The target is a carboxymuconolactone decarboxylase family protein from Amycolatopsis.

Target sequence: MTRMARVPPAPLTAERAEALRPYRLPDGTTIPIFAVLAHSPAALGDLRRATRACLAETELPLRYREIVILRVCALTGAEPEWAVHAGLFAGEAELGPRELAATLVPAAGSACWTPVETLLLQAVEQLCEQLTIDDDLWPRLSAVMPPRQLIELLTMSAQYHKVAMLTNALRLPVPEGLPRFRDHPHAEVRNDEENVDGHACPREHQ

Starting nanobody binder, numbered sequentially: QVQLQESGGGLVQAGGSLRLSCAASGSTFSHFFMGWYRQAPGKQREFVAISGSKTTIYAGSVKGRFTISRDNAKNTVYLQMNSLEPEDTAVYYCNVWNMVFEYWGQGTQVTVSA

Computed backbone of the complex, before any changes:
Amino acid sequence: MTRMARVPPAPLTAERAEALRPYRLPDGTTIPIFAVLAHSPAALGDLRRATRACLAETELPLRYREIVILRVCALTGAEPEWAVHAGLFAGEAELGPRELAATLVPAAGSACWTPVETLLLQAVEQLCEQLTIDDDLWPRLSAVMPPRQLIELLTMSAQYHKVAMLTNALRLPVPEGLPRFRDHPHAEVRNDEENVDGHACPREHQ
Amino acid sequence: QVQLQESGGGLVQAGGSLRLSCAASGSTFSHFFMGWYRQAPGKQREFVAISGSKTTIYAGSVKGRFTISRDNAKNTVYLQMNSLEPEDTAVYYCNVWNMVFEYWGQGTQVTVSA
Repeated sequence: MTRMARVPPAPLTAERAEALRPYRLPDGTTIPIFAVLAHSPAALGDLRRATRACLAETELPLRYREIVILRVCALTGAEPEWAVHAGLFAGEAELGPRELAATLVPAAGSACWTPVETLLLQAVEQLCEQLTIDDDLWPRLSAVMPPRQLIELLTMSAQYHKVAMLTNALRLPVPEGLPRFRDHPHAEVRNDEENVDGHACPREHQ
Repeated sequence: QVQLQESGGGLVQAGGSLRLSCAASGSTFSHFFMGWYRQAPGKQREFVAISGSKTTIYAGSVKGRFTISRDNAKNTVYLQMNSLEPEDTAVYYCNVWNMVFEYWGQGTQVTVSA
């Protein structure tokens, strides 16, 4: 069943079209969150600045960046955002179908992550569930990540929770031709008709 | 501040080949997609191919005939166009893009005569 967006894309003006140019997929379609947020210059501006910070200005390695984003999106049920990152950046980050499926389940249950990546994913999971990183995990994480990357892990996780709230509250669609949660059979997530609703943090609905 | 320098366009007979190149300067491009779009007279600009550092994506109409490649040391993308048809006649634009920034070349004309 196709989700119906609660707010339509903003009608294009010359100003909006220029502001949205970087957020078009190769097939020419504008990524829905940007197209809808263009109703509010302030909201679009904020999203643009944060997207720049997360995707262009981070010192997180590309693979860590994408693992964090994909895991946050999986935990929060933000399939449209998960789909964009899986479709555009997974190959660049050397994340194959096995790793993509592994973002849909807890890190502790997967064999495909390095020890550092497991720590990274556990941090994302704790941030989603309890809005902090506990005293057992923090020293282990800080031993392997410099302070700038620790801060950017936190701000990136927070930003993609914000993206997820917007995505889910607005019921944004998955763009055509991108990967879907159901395409990755490693996950036990059932979809209702379709399948599973209840993509909520801190609990992932299976 | 990013500068794109395109070359390699021209006139070619149907069935022939051309190689386009586009050199980018002014930024590190390890996380940028580099690629090509084209615009035929009276038509909208359409996607041809893009290359990341590890991946490639082609439009269906050119798959098997065109090959995109990339020299990361020179920040240069190439489009090898084989088995050219008159329908490939267009202005070809170099594009550098990362979902944050987007840069375009000025375009180079490719004309395929019957």

All structures and outcomes here are computed predictions, not measurements.

## Round 1

What does K54Y do in the binder's CDR2?

Computed binding goes down sharply. K54 packs against target E92 and E94 and forms a salt bridge with E94, whereas the tyrosine variant cannot be placed reliably. Losing the positive charge beside these glutamates is a likely cause.

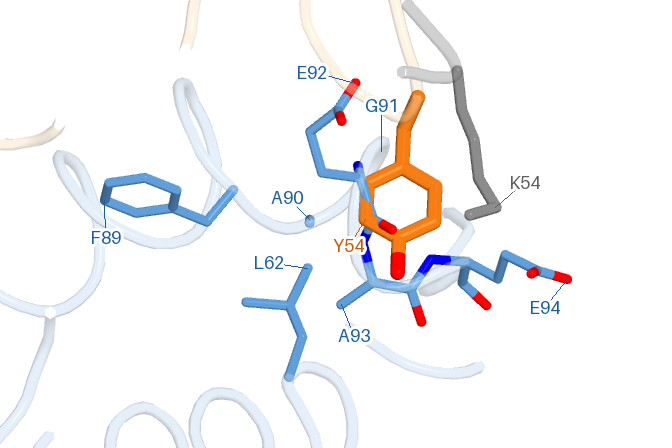
K54Y overlaid on the earlier pose near E92 and E94, with the old side chain gray, the new one orange and target residues blue. Only one of the repeated predictions is pictured each time, with dashes for its possible hydrogen bonds; the description keeps to bonds found in a majority of the models.

## Round 2

How does M99L, in CDR3, fare?

Predicted affinity is higher, and M99L enters the baseline. Methionine touches target I31 and F89; leucine keeps both and adds Y23 and L88, suggesting that its branched shape fits this hydrophobic patch better. Elsewhere, binder Y37 and N95 gain hydrogen bonds to target R24, while binder H31 leaves L62.

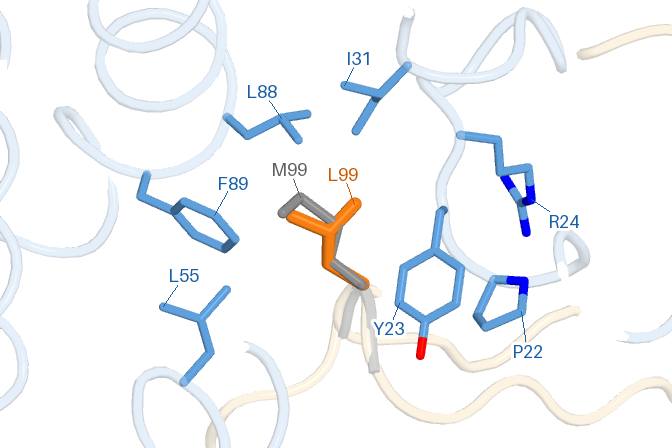
M99L among target Y23, I31, L88 and F89.

## Round 3

What follows from E102Q, further along CDR3?

The calculation disfavors it. E102 forms salt bridges with target R21 and R24. Neutral glutamine hydrogen-bonds to the R21 backbone instead, which apparently does not make up for the charge. The bonds from binder Y37 and N95 to R24 also disappear.

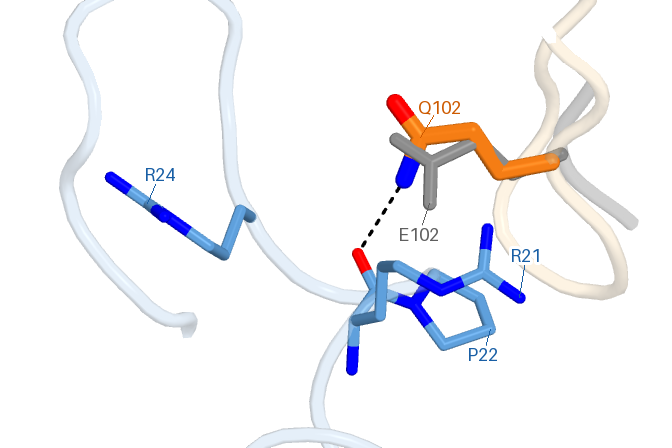
E102Q beside target R21, P22 and R24.

## Round 4

And E102G, at the same position?

Predicted affinity is far lower, and no dependable binding arrangement emerges. Glycine removes the side chain that pairs with the target's arginines and packs against R21 and P22. It may also loosen the loop.

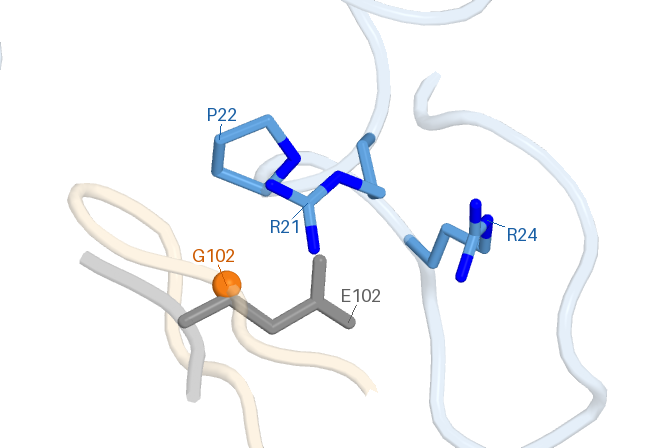
E102G with target R21, P22 and R24.

## Round 5

What happens with N95G, at the base of CDR3?

Computed binding drops steeply. N95 hydrogen-bonds to target R24, and with glycine the model cannot settle on a complex. Both the missing bond and a more flexible loop base could contribute.

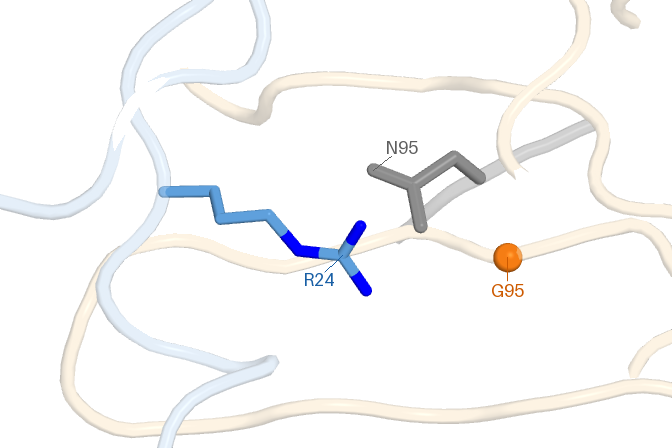
N95G near target R24.

## Round 6

How does the calculation treat F101L in CDR3?

It strongly disfavors the change. F101 lies against target R52, but the leucine variant's position on the target is uncertain. A broad aromatic ring may support the interface or the loop in a way leucine cannot.

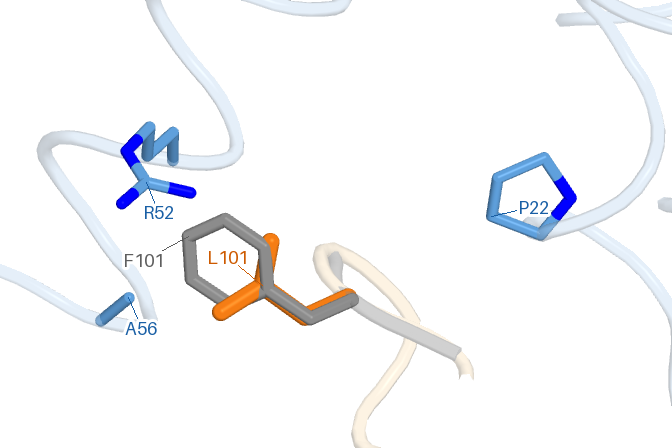
F101L with target P22, R52 and A56.

## Round 7

What is the effect of F29E in CDR1?

Computed binding goes up, so F29E joins M99L in the baseline. Neither side chain makes lasting contact with the target, so direct contacts do not explain the gain. The loop may resettle: binder S30 now meets target A56, and binder H31 meets L62 and F89, although Y37 loses its hydrogen bonds to the target.

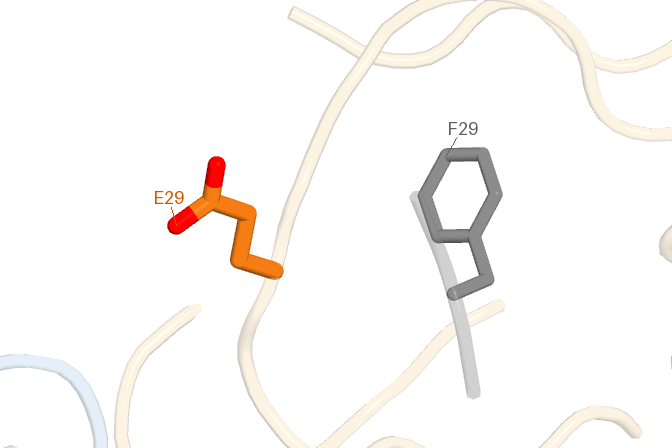
F29E, with the old binder overlaid on the new pose and no target residue close enough to draw.

## Round 8

What about H31R, also in CDR1?

Predicted affinity is much lower. Histidine nestles against target L62, F89 and E92 and hydrogen-bonds to E92. Arginine trades these for a bond to the L60 backbone and ends up near target R65. Lost packing and repulsion between positive charges probably both count against it.

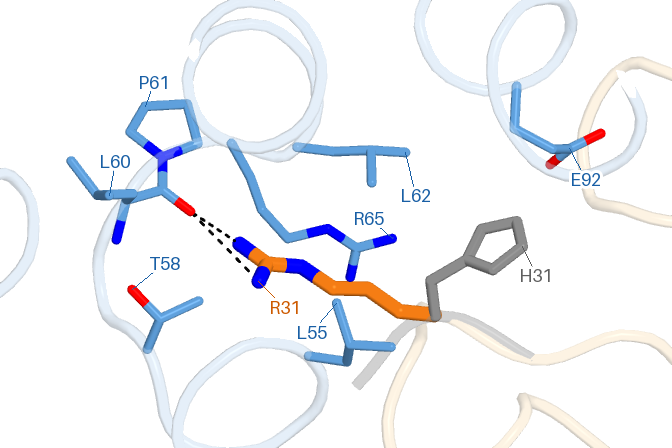
H31R among target L60, L62, R65 and E92.

## Round 9

Where does T55Q, in CDR2, lead?

Computed binding falls a long way. T55 packs against target G91 and E92, bonding to E92 through both backbone and side chain. Glutamine keeps the backbone bond, but loses G91 and directs its side chain to the L88 backbone. Binder H31 also lets go of F89 and E92. The site seems to suit a short polar residue.

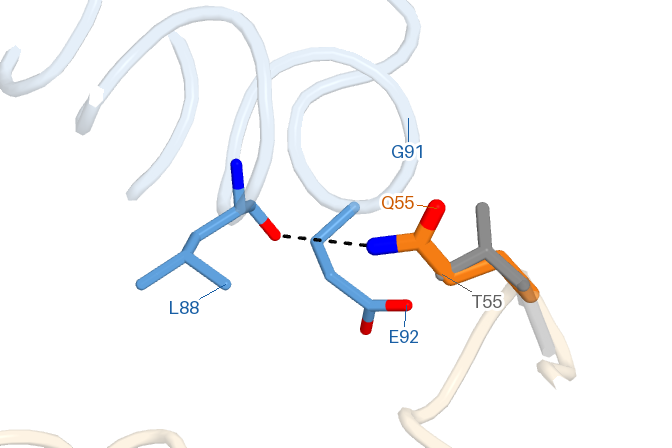
T55Q beside target L88, G91 and E92.

## Round 10

What comes of G52A in CDR2?

The change is heavily disfavored by the calculation. G52 only grazes target E92, yet adding a methyl group leaves no convincing complex. That slight contact explains little; the loop may need glycine's small size or backbone freedom.

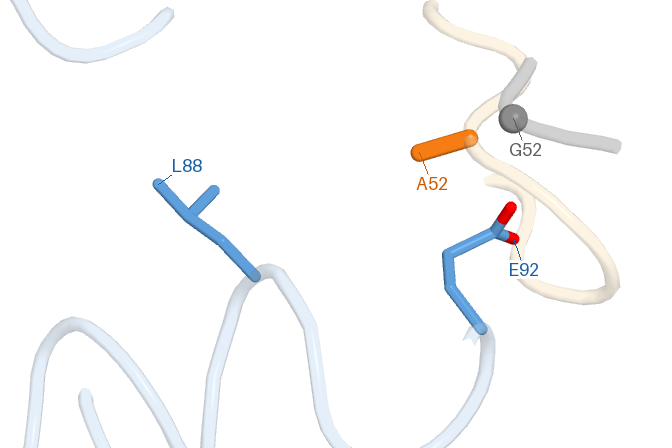
G52A overlaid on the earlier pose near target L88 and E92.

## Round 11

How does T55F compare with the baseline?

Its predicted affinity is far lower, with no reliable placement on the target. Phenylalanine cannot replace threonine's side-chain hydrogen bond to target E92 and may crowd G91. As with glutamine, a larger residue appears to fit poorly.

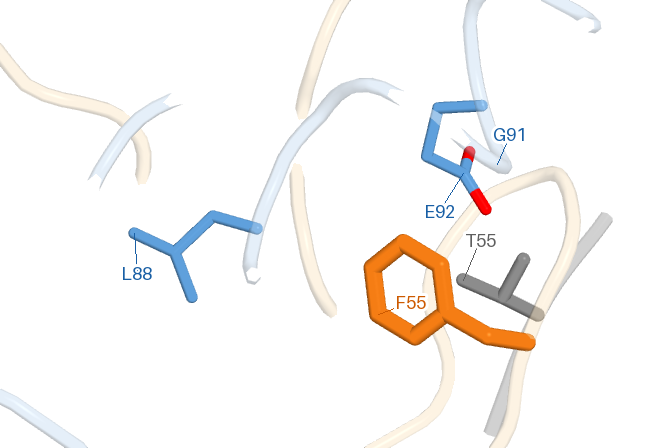
T55F overlaid on the earlier pose beside target L88, G91 and E92.

## Round 12

What does E102D do in CDR3?

The calculation favors it, and the baseline becomes F29E/M99L/E102D. Aspartate gives up the salt bridge to target R21 but keeps the one to R24, adds a backbone hydrogen bond to R21 and packs against P22. Binder Y37 regains its bonds to R24 and the P26 backbone. The shorter acid may let this target loop sit closer.

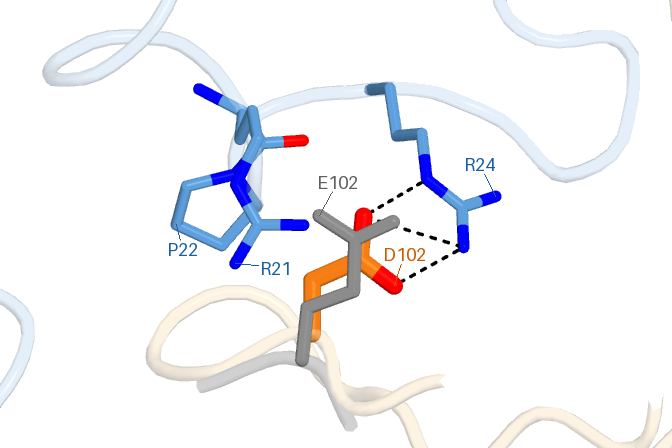
E102D beside target R21, P22 and R24.

## Round 13

How does S53L fare in CDR2?

Computed binding is about the same, and the baseline keeps serine. S53 bonds to target E92 through both backbone and side chain, while leucine retains only the backbone bond. The hydroxyl therefore looks dispensable.

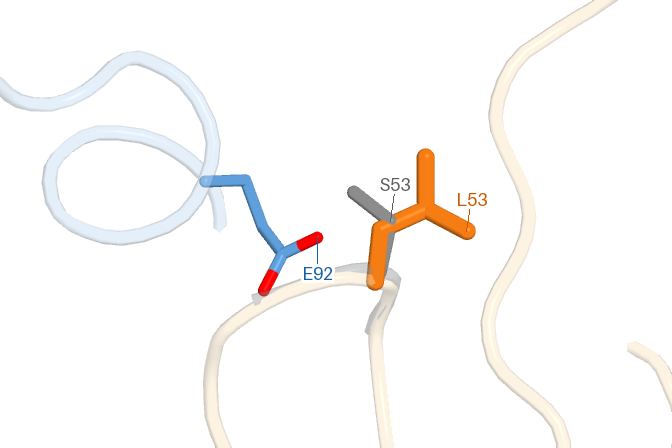
S53L next to target E92.

## Round 14

What happens with F101W in CDR3?

Predicted affinity is essentially unchanged, so F101 stays. In this baseline phenylalanine merely brushes target P22, as does tryptophan. Taken with the earlier leucine result, this suggests that an aromatic ring matters, perhaps for loop shape.

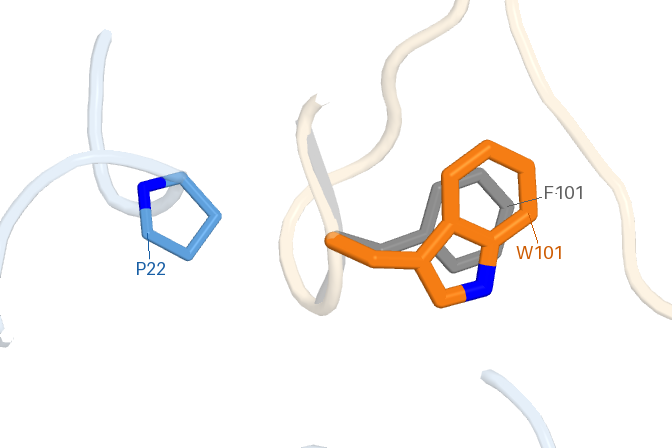
F101W near target P22.

## Round 15

What is the result of D102N?

Computed binding goes down. Asparagine still hydrogen-bonds to target R21, but loses the R24 salt bridge and the packing against P22, and binder Y37 disengages. Since the two side chains are similar in size, charge is the likely difference, as it was with glutamine.

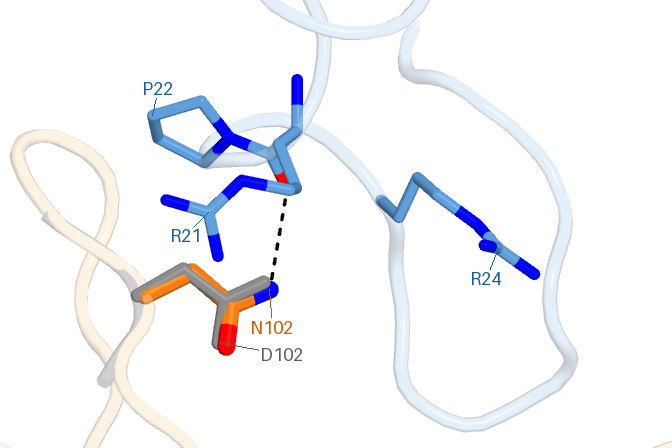
D102N beside target R21, P22 and R24.

## What the predictions favor

The best design overall carries F29E/M99L/E102D. It has a confidently modelled interface and much higher predicted affinity than the starting nanobody.

Final sequence: QVQLQESGGGLVQAGGSLRLSCAASGSTESHFFMGWYRQAPGKQREFVAISGSKTTIYAGSVKGRFTISRDNAKNTVYLQMNSLEPEDTAVYYCNVWNLVFDYWGQGTQVTVSA

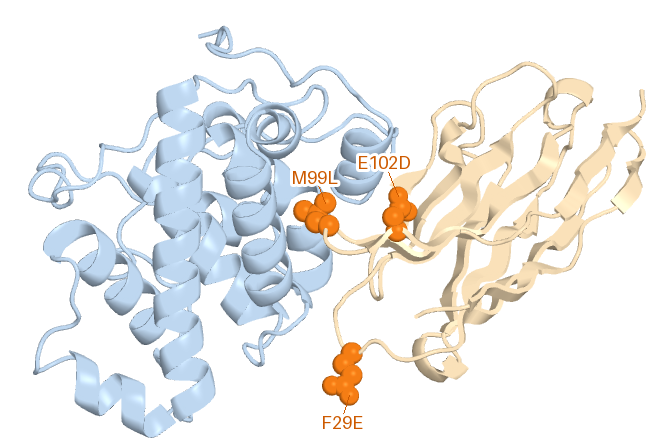
The final complex, with the target pale blue, the binder pale orange and the changed side chains as orange spheres.

Along the target loop from R21 to P26, the predictions favor an acid at binder position 102, with aspartate ahead of glutamate. Binder N95 and Y37 also hydrogen-bond to R24, and W97 packs along the loop. The hydrophobic patch around target I31, L88 and F89 suits leucine at binder position 99.

Around target E92 and E94, they favor the binder's compact H31, flexible G52, positive K54 and short, polar T55. Position 53 tolerates leucine, position 101 accepts either aromatic residue tried, and glutamate at 29 seems to help indirectly.

The changes to avoid are neutral residues at 102, glycine at 95, leucine at 101, tyrosine at 54, added bulk at 52 or 55, and arginine at 31, which brings a positive charge close to the target's R65.